The target is a PRD domain-containing protein from Enterococcus, possibly just one domain of it: MHLTLMMTKIIQDVIGIIESELAITFKKDSFNYSRFITHLRHLIQRQVRDQQIFSDNSELYSTVRLQYPKVAACVDKIDAYFEKEYHWKYSDEEKLYLIMHINRVCAEN

The starting binder is a nanobody of 115 residues: QVQLQESGGGLVQAGGSLRLSCAASGSISDADSITWYRQAPGKQREWVATMFSNGLIFYASSVEGRFTLSRDNAKNTVYLQMNSLKPEDTAVYYCNLVLPGGGYWGQGTQVTVSS

Predicted structure:
């Protein structure tokens, strides 16, 4: 399977989850959306290459989840999608960055 | 590809101050996160402070109110101002930079706080 075809499907599915869970519509021709897609591509590529970022940041992760509970719940659904469809399990560090990337793109729209 | 060099460590008496620097060989303006960790001998690495790309800064409860994380994008340098130092702050301090392409670590700088 070509990574490019798999990447396109994954990105479409993840964007759909975010728009549904957060009740938003991305402006897909915007710079902010393009930057978010770049971050999402890197997150997926690190999983494909078995190069996930790991750190013991349990205190930070807990704090961020309490501060952004709706986005954290959205990221949990994205993680469940990855597990169901690809048998991927993302680290808390990678989920932390995804929470922060989603927060940034939503705040800038 | 990006190299990080920590400096500013040393020996200091309790109650003293130090400023750690982390110089990057490339731009830090697009960093997803900038983090300081520390590790004392025989202990697990401990998170100290993180700055995210949206400007939010978080501190570990053990250092909040005493440590201040900042950066100078023009110099590609990150700072950790450490005040009211305690012997428990004795550790090797590591800078971690997460860019879109991956994470990078420095080699660490020793901080020793004597009583």
């Amino acid at each position: 399977m070509h990574l490019t075809l798999m990447m396109t499907k994954i990105i479409q599915d993840v964007i759909g989850i975010i728009e549904s869970e957060l009740a938003i519509t991305f402006k897909k021709d915007s710079f902010n959306y393009s930057r978010f897609i770049t971050h999402l591509r890197h997150l997926i590529q690190r999983q494909v290459r078995d190069q996930q970022i790991f750190s013991d940041n349990s205190e930070l992760y807990s704090t961020v989840r309490l501060q952004y509970p709706k986005v954290a719940a959205c990221v949990d659904k994205i993680d469940a999608y990855f597990e169901k469809e690809y048998h991927w399990k993302y680290s808390d560090e990678e989920k932390l960055y995804l929470i922060m990337h989603i927060n940034r793109v939503c705040a800038e729209n | 590809q990006v190299q990080l060099q920590e400096s500013g460590g040393g020996l200091v008496q309790a109650g003293g101050s130090l400023r750690l620097s982390c110089a990057a060989s490339g731009s830090i303006s697009d960093a997803d996160s900038i983090t300081w960790y520390r590790q004392a001998p025989g202990k697990q690495r401990e998170w100290v402070a993180t700055m995210f790309s949206n400007g939010l800064i978080f501190y570990a409860s053990s250092v909040e109110g005493r440590f201040t994380l900042s950066r100078d994008n023009a110099k590609n340098t990150v700072y950790l101002q450490m005040n009211s130092l305690k012997p428990e702050d004795t550790a090797v301090y590591y800078c971690n930079l997460v860019l879109p392409g991956g994470g990078y670590w420095g080699q660490g700088t020793q901080v020793t706080v004597s009583s």

The site is largely helical. The nanobody's CDR2 loop covers a hydrophobic patch formed by target L60, V64, L96, Y97 and M100. CDR1 meets target H39, Y97 and H101, CDR3 also rests on Y97, and framework residues reach the target's stretch from S55 to L60. Numbering is sequential along each chain, not a standard antibody scheme.

All structures and binding changes here are computer predictions, not lab measurements. Each round mutates the baseline, the best design so far, and only a variant that ranks better replaces it.

## Round 1: positions 33 and 50

The mutations are S to I at position 33 in CDR1 and T to Y at position 50 in CDR2. S33 packs against and hydrogen bonds to target Y97, while T50 rests on target L60.

The variant ranks far worse, with no reliable pose. Both replacements are bulkier, so crowding is plausible, though either could be responsible.

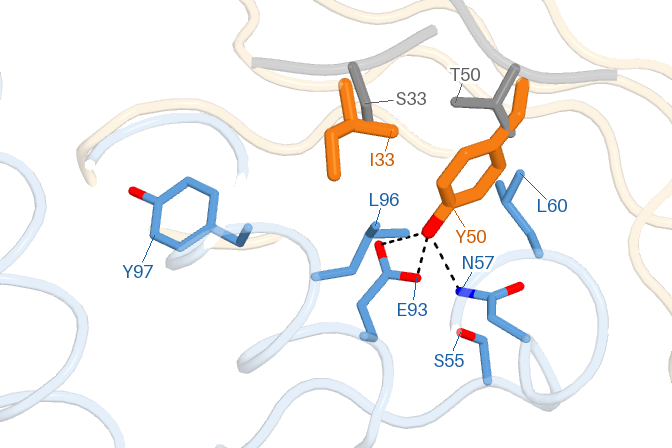
S to I at position 33 and T to Y at position 50 near target L60 and Y97, with old side chains gray, new ones orange and target residues blue. The close-ups each come from a single predicted structure, whose polar contacts are dashed; the description keeps to bonds found in a majority of the models.

## Round 2: positions 33 and 98

This round changes S to T at position 33 and V to Y at position 98 in CDR3. Both original residues lie against target Y97.

Computed binding goes down. The pose shifts: T33 meets target M100 without the old hydrogen bond, and Y98 touches Y97 and M100. Binder D32 gains a salt bridge to target R104, but framework Y37 loses its hydrogen bond to target S55. The added bulk may displace the binder.

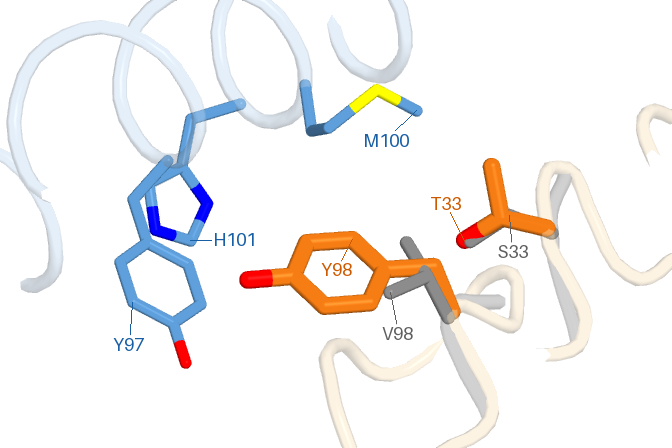
S to T at position 33 and V to Y at position 98 near target Y97 and M100, with the old binder laid onto the new pose.

## Round 3: positions 58 and 100

Next come F to L at position 58 in CDR2 and P to A at position 100 in CDR3. F58 covers target L60, T63 and V64, while P100 grazes target H42 and R46.

The ranking is essentially unchanged, so the baseline stays. L58 keeps L60 and T63 but loses V64, and A100's backbone hydrogen bonds to H42. Small gains and losses may cancel.

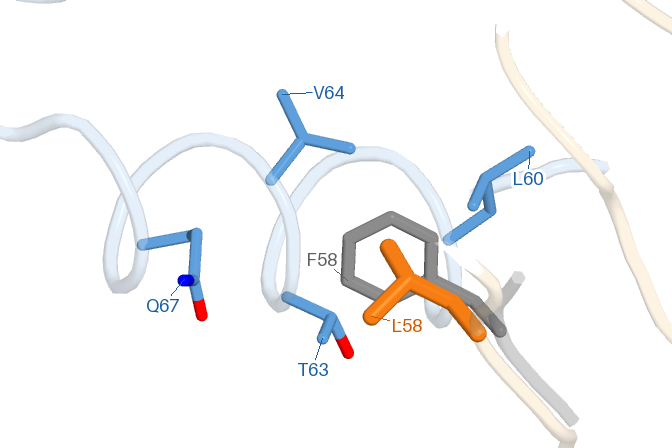
F to L at position 58, beside target L60, T63, V64 and Q67.

## Round 4: positions 56 and 58

Two CDR2 residues change: L to Y at position 56 and F to N at position 58. L56 leans on target Y68, and F58 on target L60, T63 and V64.

The modelled interaction gets much weaker, and the binder's placement is uncertain. Small, polar asparagine probably covers this hydrophobic surface poorly, but the tyrosine may contribute too.

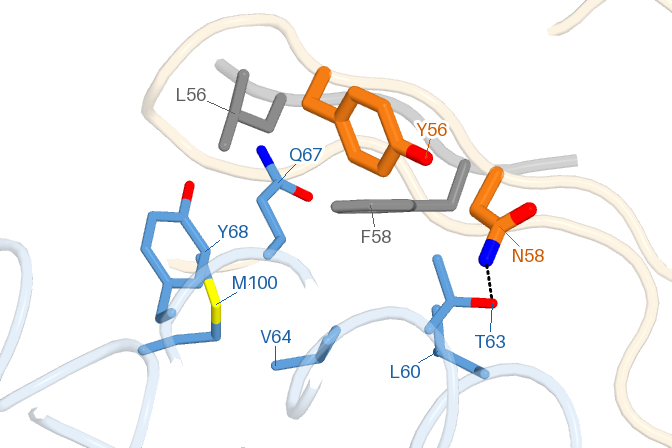
L to Y at position 56 and F to N at position 58, near target L60, V64 and Y68.

## Round 5: position 33

The single mutation is S to G at position 33, removing the side chain that hydrogen bonds to target Y97.

This ranks better and becomes the baseline. G33 only brushes Y97, but neighbouring binder D32 now packs against that ring. Extra room or backbone flexibility seems to be worth more than the hydrogen bond.

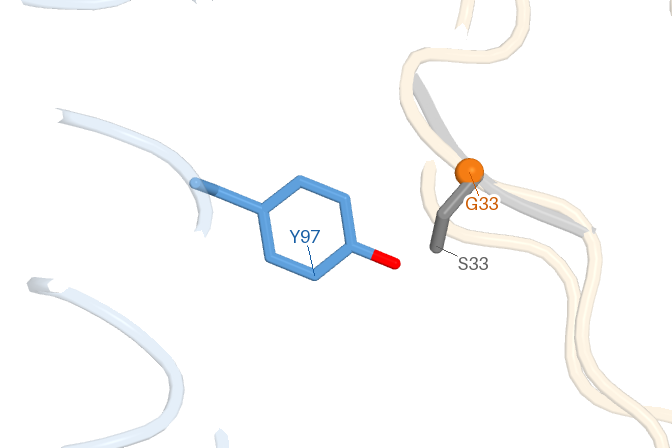
S to G at position 33, next to target Y97.

## Round 6: position 33

Now the change is G to W at position 33, where glycine makes only glancing contact with target Y97.

Predicted binding goes down. W33 packs on Y97, but binder F52 and V98 both lose contact with it. The large indole ring apparently gains its contact at their expense.

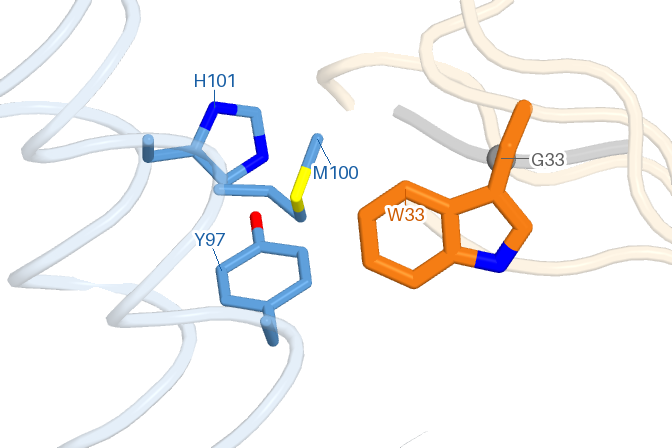
G to W at position 33, near target Y97, M100 and H101.

## Round 7: positions 52 and 102

The mutations are F to L at position 52 in CDR2 and G to D at position 102 in CDR3. F52 spans target L60, L96, Y97 and M100, whereas G102 skims target R46 and I53.

The result ranks far below the baseline. L52 retains only M100, D102 hardly reaches I53, and binder S53 loses its hydrogen bond to target R104. Poorer filling of the hydrophobic patch is a likely cause, though the aspartate's effect cannot be separated.

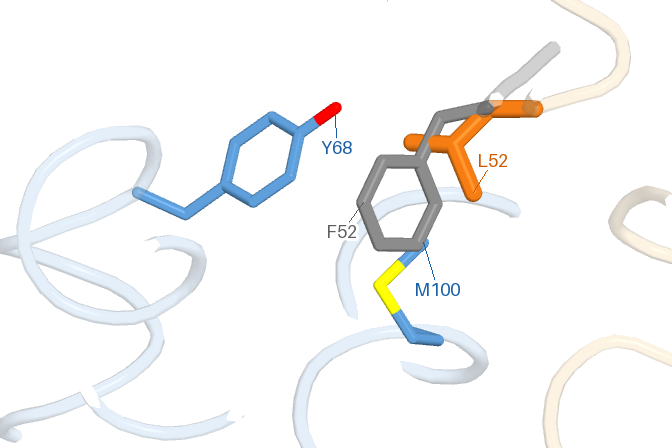
F to L at position 52 near target Y68 and M100, with the old binder laid onto the new pose.

## Round 8: positions 58 and 101

This round pairs F to Y at position 58 with G to S at position 101 in CDR3. In the current baseline, F58 touches target L60, T63, V64 and Q67, and G101 grazes target H42 and R46.

The modelled interaction gets stronger, and both mutations are kept. Y58 preserves the ring's packing and adds a hydrogen bond to Q67, while S101 has no stable target contact. That points toward the new hydroxyl on the ring, without isolating it.

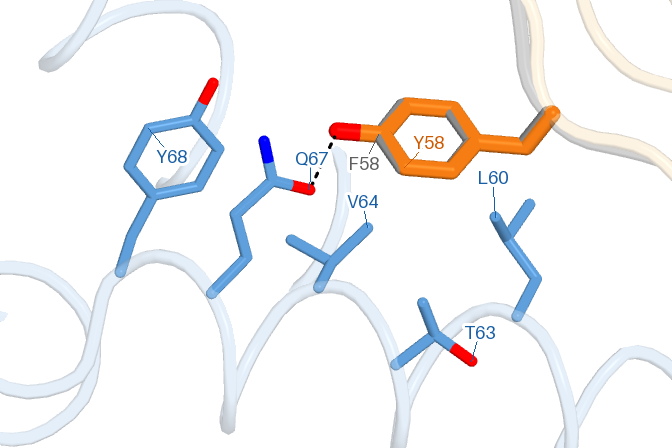
F to Y at position 58, among target L60, T63, V64 and Q67.

## Round 9: positions 33 and 54

Here the changes are G to D at position 33 and N to Q at position 54 in CDR2. The old residues lightly touch target Y97 and M100, respectively.

Computed binding drops sharply. D33 makes little contact, Q54 reaches target R104, and binder F52 loses Y97. A charged group beside the hydrophobic patch may be costly, although Q54 could share the blame.

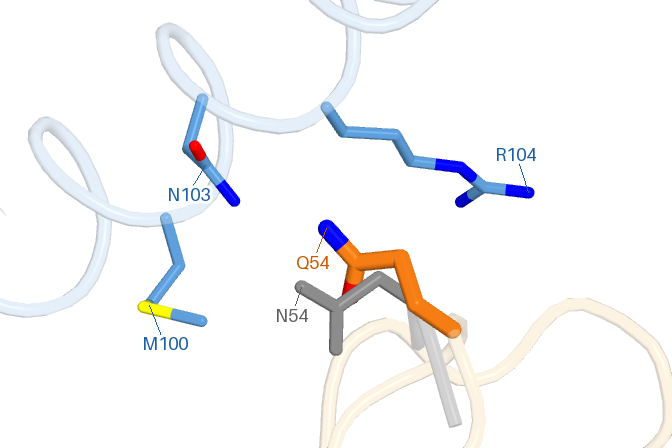
N to Q at position 54, near target M100, N103 and R104.

## Round 10: positions 50 and 52

The mutations are T to M at position 50 and F to K at position 52. Both old residues contact target L60, and F52 also covers L96, Y97 and M100.

This pair ranks far worse and yields no trustworthy pose. Lysine would bring a charge into a hydrophobic patch, and the longer methionine may add crowding.

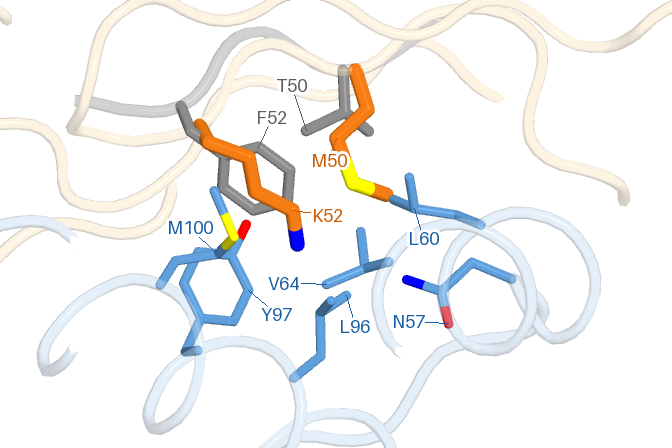
T to M at position 50 and F to K at position 52 near target L60, L96, Y97 and M100, with the variant laid onto the earlier pose.

## Round 11: positions 33 and 103

Two glycines are replaced: G to L at position 33 and G to V at position 103 in CDR3. They sit lightly against target Y97 and I53, respectively.

The predicted interaction weakens greatly. The binder adopts a different pose, with L33 on target M100 and V103 on Y97. The original arrangement may not accommodate one or both side chains.

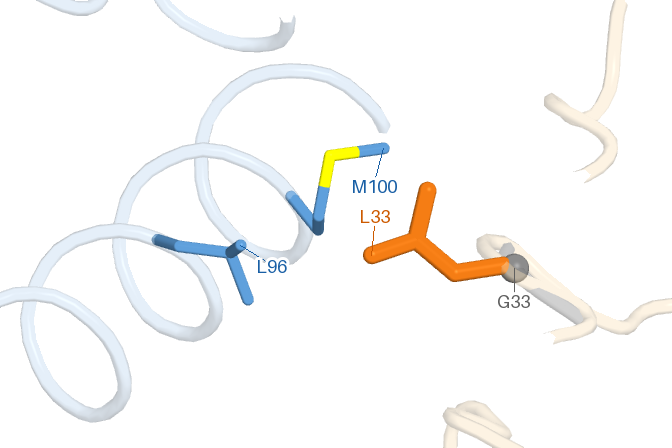
G to L at position 33 near target L96 and M100, with the old binder laid onto the new pose.

## Round 12: positions 33 and 35

Both mutations fall in CDR1: G to I at position 33 and T to M at position 35. Each old residue just brushes target Y97.

The ranking falls a long way, and no dependable pose emerges. Crowding around Y97 is a reasonable guess, but there are no contacts to confirm it.

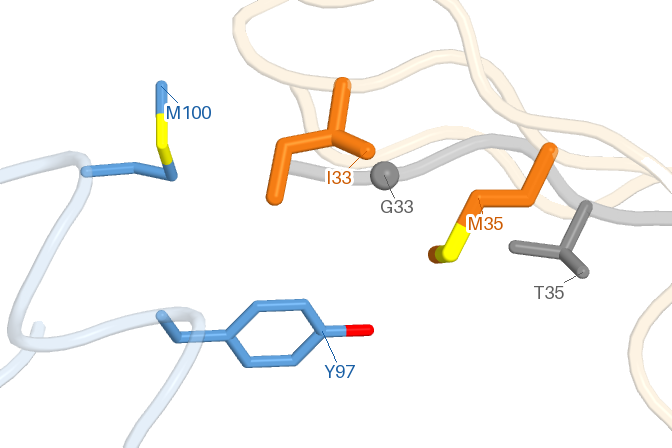
G to I at position 33 and T to M at position 35, near target Y97 and M100.

## Round 13: positions 54 and 98

This round makes N to R at position 54 and V to P at position 98. N54 skims target M100, while V98 now packs on target I53 and Y97.

Modelled binding goes down steeply. R54 finds no steady partner, P98 only grazes target E93 and Y97, and binder D32 loses its packing on target Y97 and H101. Proline may distort the base of CDR3, though its effect is not isolated.

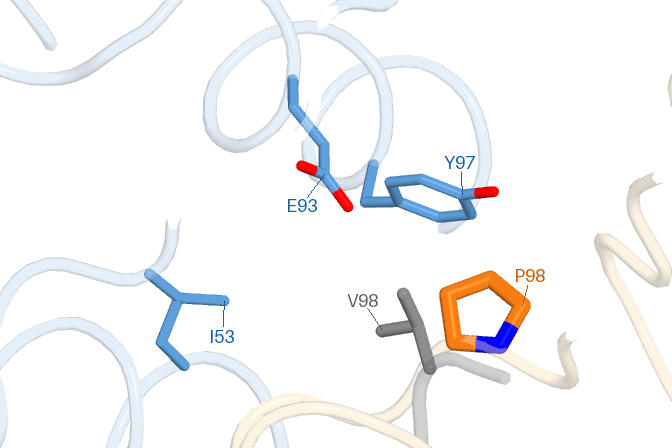
V to P at position 98, near target I53, E93 and Y97.

## Round 14: position 33

The lone change is G to F at position 33, where glycine scarcely touches target Y97.

It ranks far worse. F33 packs on target Y97 and M100, while binder F52 loses Y97, as it did with tryptophan. A ring here seems to compete with F52, though the contacts do not explain why the smaller ring costs more.

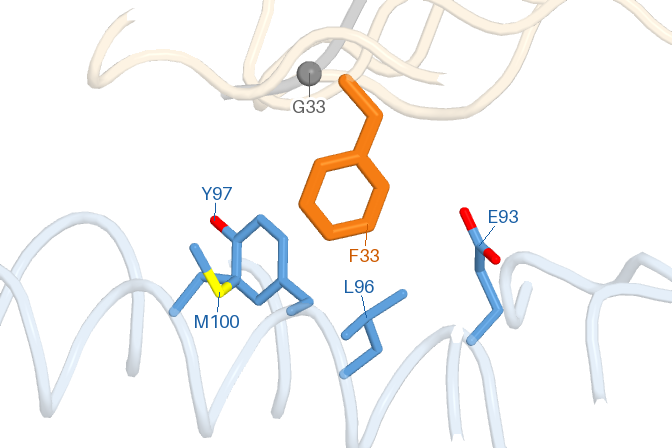
G to F at position 33, near target E93, L96, Y97 and M100.

## Round 15: position 98

The mutation is V to R at position 98, replacing a short side chain that rests on target I53 and Y97.

Computed binding goes up, making this the new baseline. R98 keeps both contacts and forms salt bridges with target E93 and E94, while binder D32 gains one with target R35. Arginine's hydrocarbon stem probably stands in for valine as its charged tip reaches the acids, outweighing repulsion from nearby target R46.

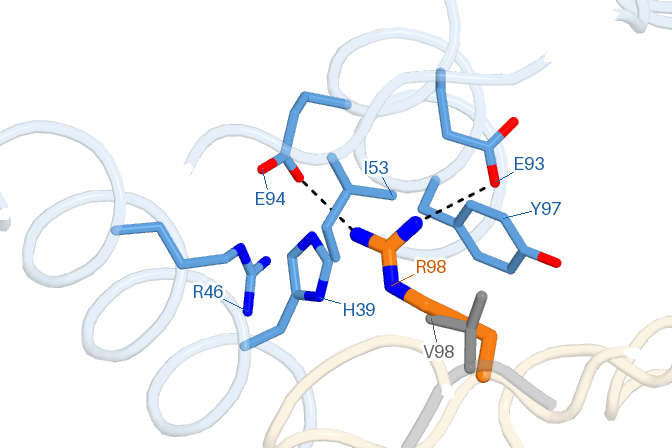
V to R at position 98, among target R46, I53, E93, E94 and Y97.

## Round 16: position 34

The change is I to V at position 34, a CDR1 residue with no lasting target contact.

The ranking holds about level, and I34 is retained. Valine makes no steady contact either, so trimming one methyl group probably leaves the interface undisturbed.

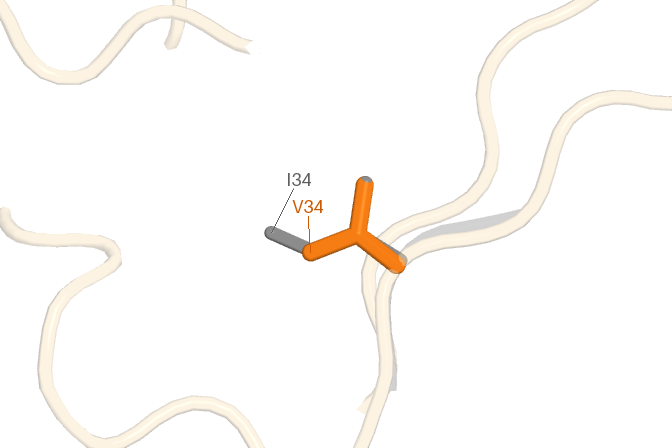
I to V at position 34, with no target residue close enough to be drawn.

## Round 17: positions 100 and 103

Two CDR3 residues change: P to I at position 100 and G to S at position 103. P100 lightly touches target T38, H42 and R46, and G103 grazes target I53.

The modelled interaction strengthens, and both mutations carry forward. I100 packs against target R35, T38 and H39, S103 settles on I53, and binder F52 gains target V64. Firmer packing likely helps, but neither mutation can be credited alone.

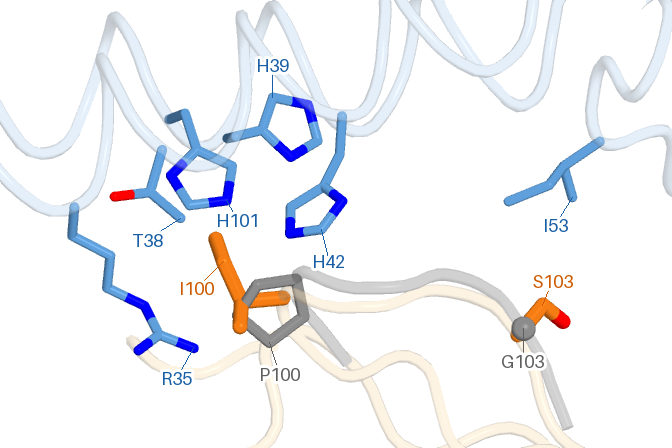
P to I at position 100 and G to S at position 103, near target R35, T38, H39 and I53.

## Round 18: positions 58 and 98

The mutations are Y to F at position 58 and R to G at position 98. Y58 hydrogen bonds to target Q67, and R98 pairs with target E93 and E94 while packing on I53 and Y97.

The variant ranks far worse and is dropped. F58 keeps its packing but loses the hydrogen bond, and G98 retains only a faint contact with Y97. Position 98 gives up more contacts and may matter more, but the two effects are not separated.

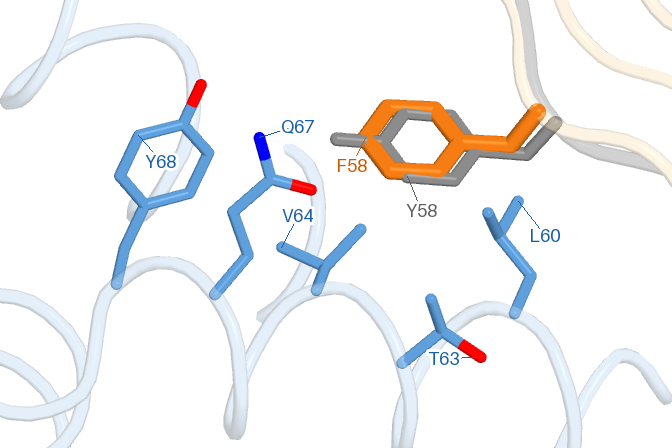
Y to F at position 58, beside target L60, T63, V64 and Q67.

## The resulting design

The overall best comes from round 17 and carries G33, Y58, R98, I100, S101 and S103. It ranks far better than the start, and its interface is predicted with confidence.

Its sequence is: QVQLQESGGGLVQAGGSLRLSCAASGSISDADGITWYRQAPGKQREWVATMFSNGLIYYASSVEGRFTLSRDNAKNTVYLQMNSLKPEDTAVYYCNLRLISGSYWGQGTQVTVSS

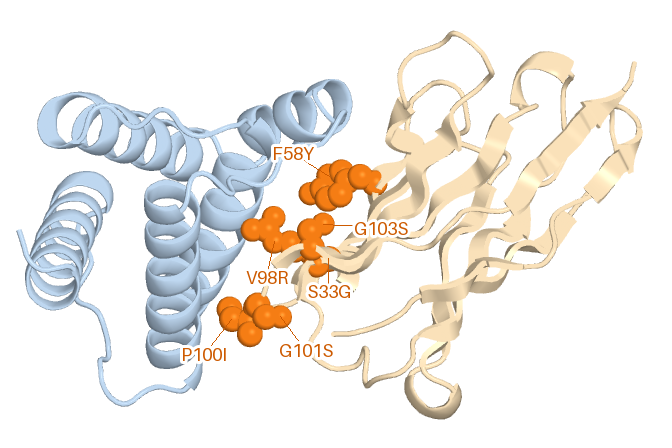
The whole final complex, with the target pale blue, the binder pale orange and side chains that differ from the start as orange spheres.

## What this target wants from a binder

The predictions favor an aromatic core. Binder F52 covers target L60, V64, L96, Y97 and M100, with T50 alongside. Y58 extends that cover and hydrogen bonds to target Q67, although leucine is tolerated there in one paired change.

The best-isolated preferences lie beside target Y97: glycine at binder position 33, leaving room for its neighbours, and arginine at 98, combining packing with salt bridges to target E93 and E94.

At the rim, the favored design places hydrophobic I100 against target R35, T38 and H39, small S103 against target I53, and acidic D32 opposite R35. Framework Y37, R45, W47 and S61 hold the target's stretch from S55 to L60, though none is mutated here.

The predictions argue most directly against large rings at position 33. Paired changes also suggest avoiding other side chains there, bulk at 50, leucine or lysine at 52, asparagine at 58, and tyrosine, proline or glycine at 98. A new contact tends to be favored when it preserves the packing already in place.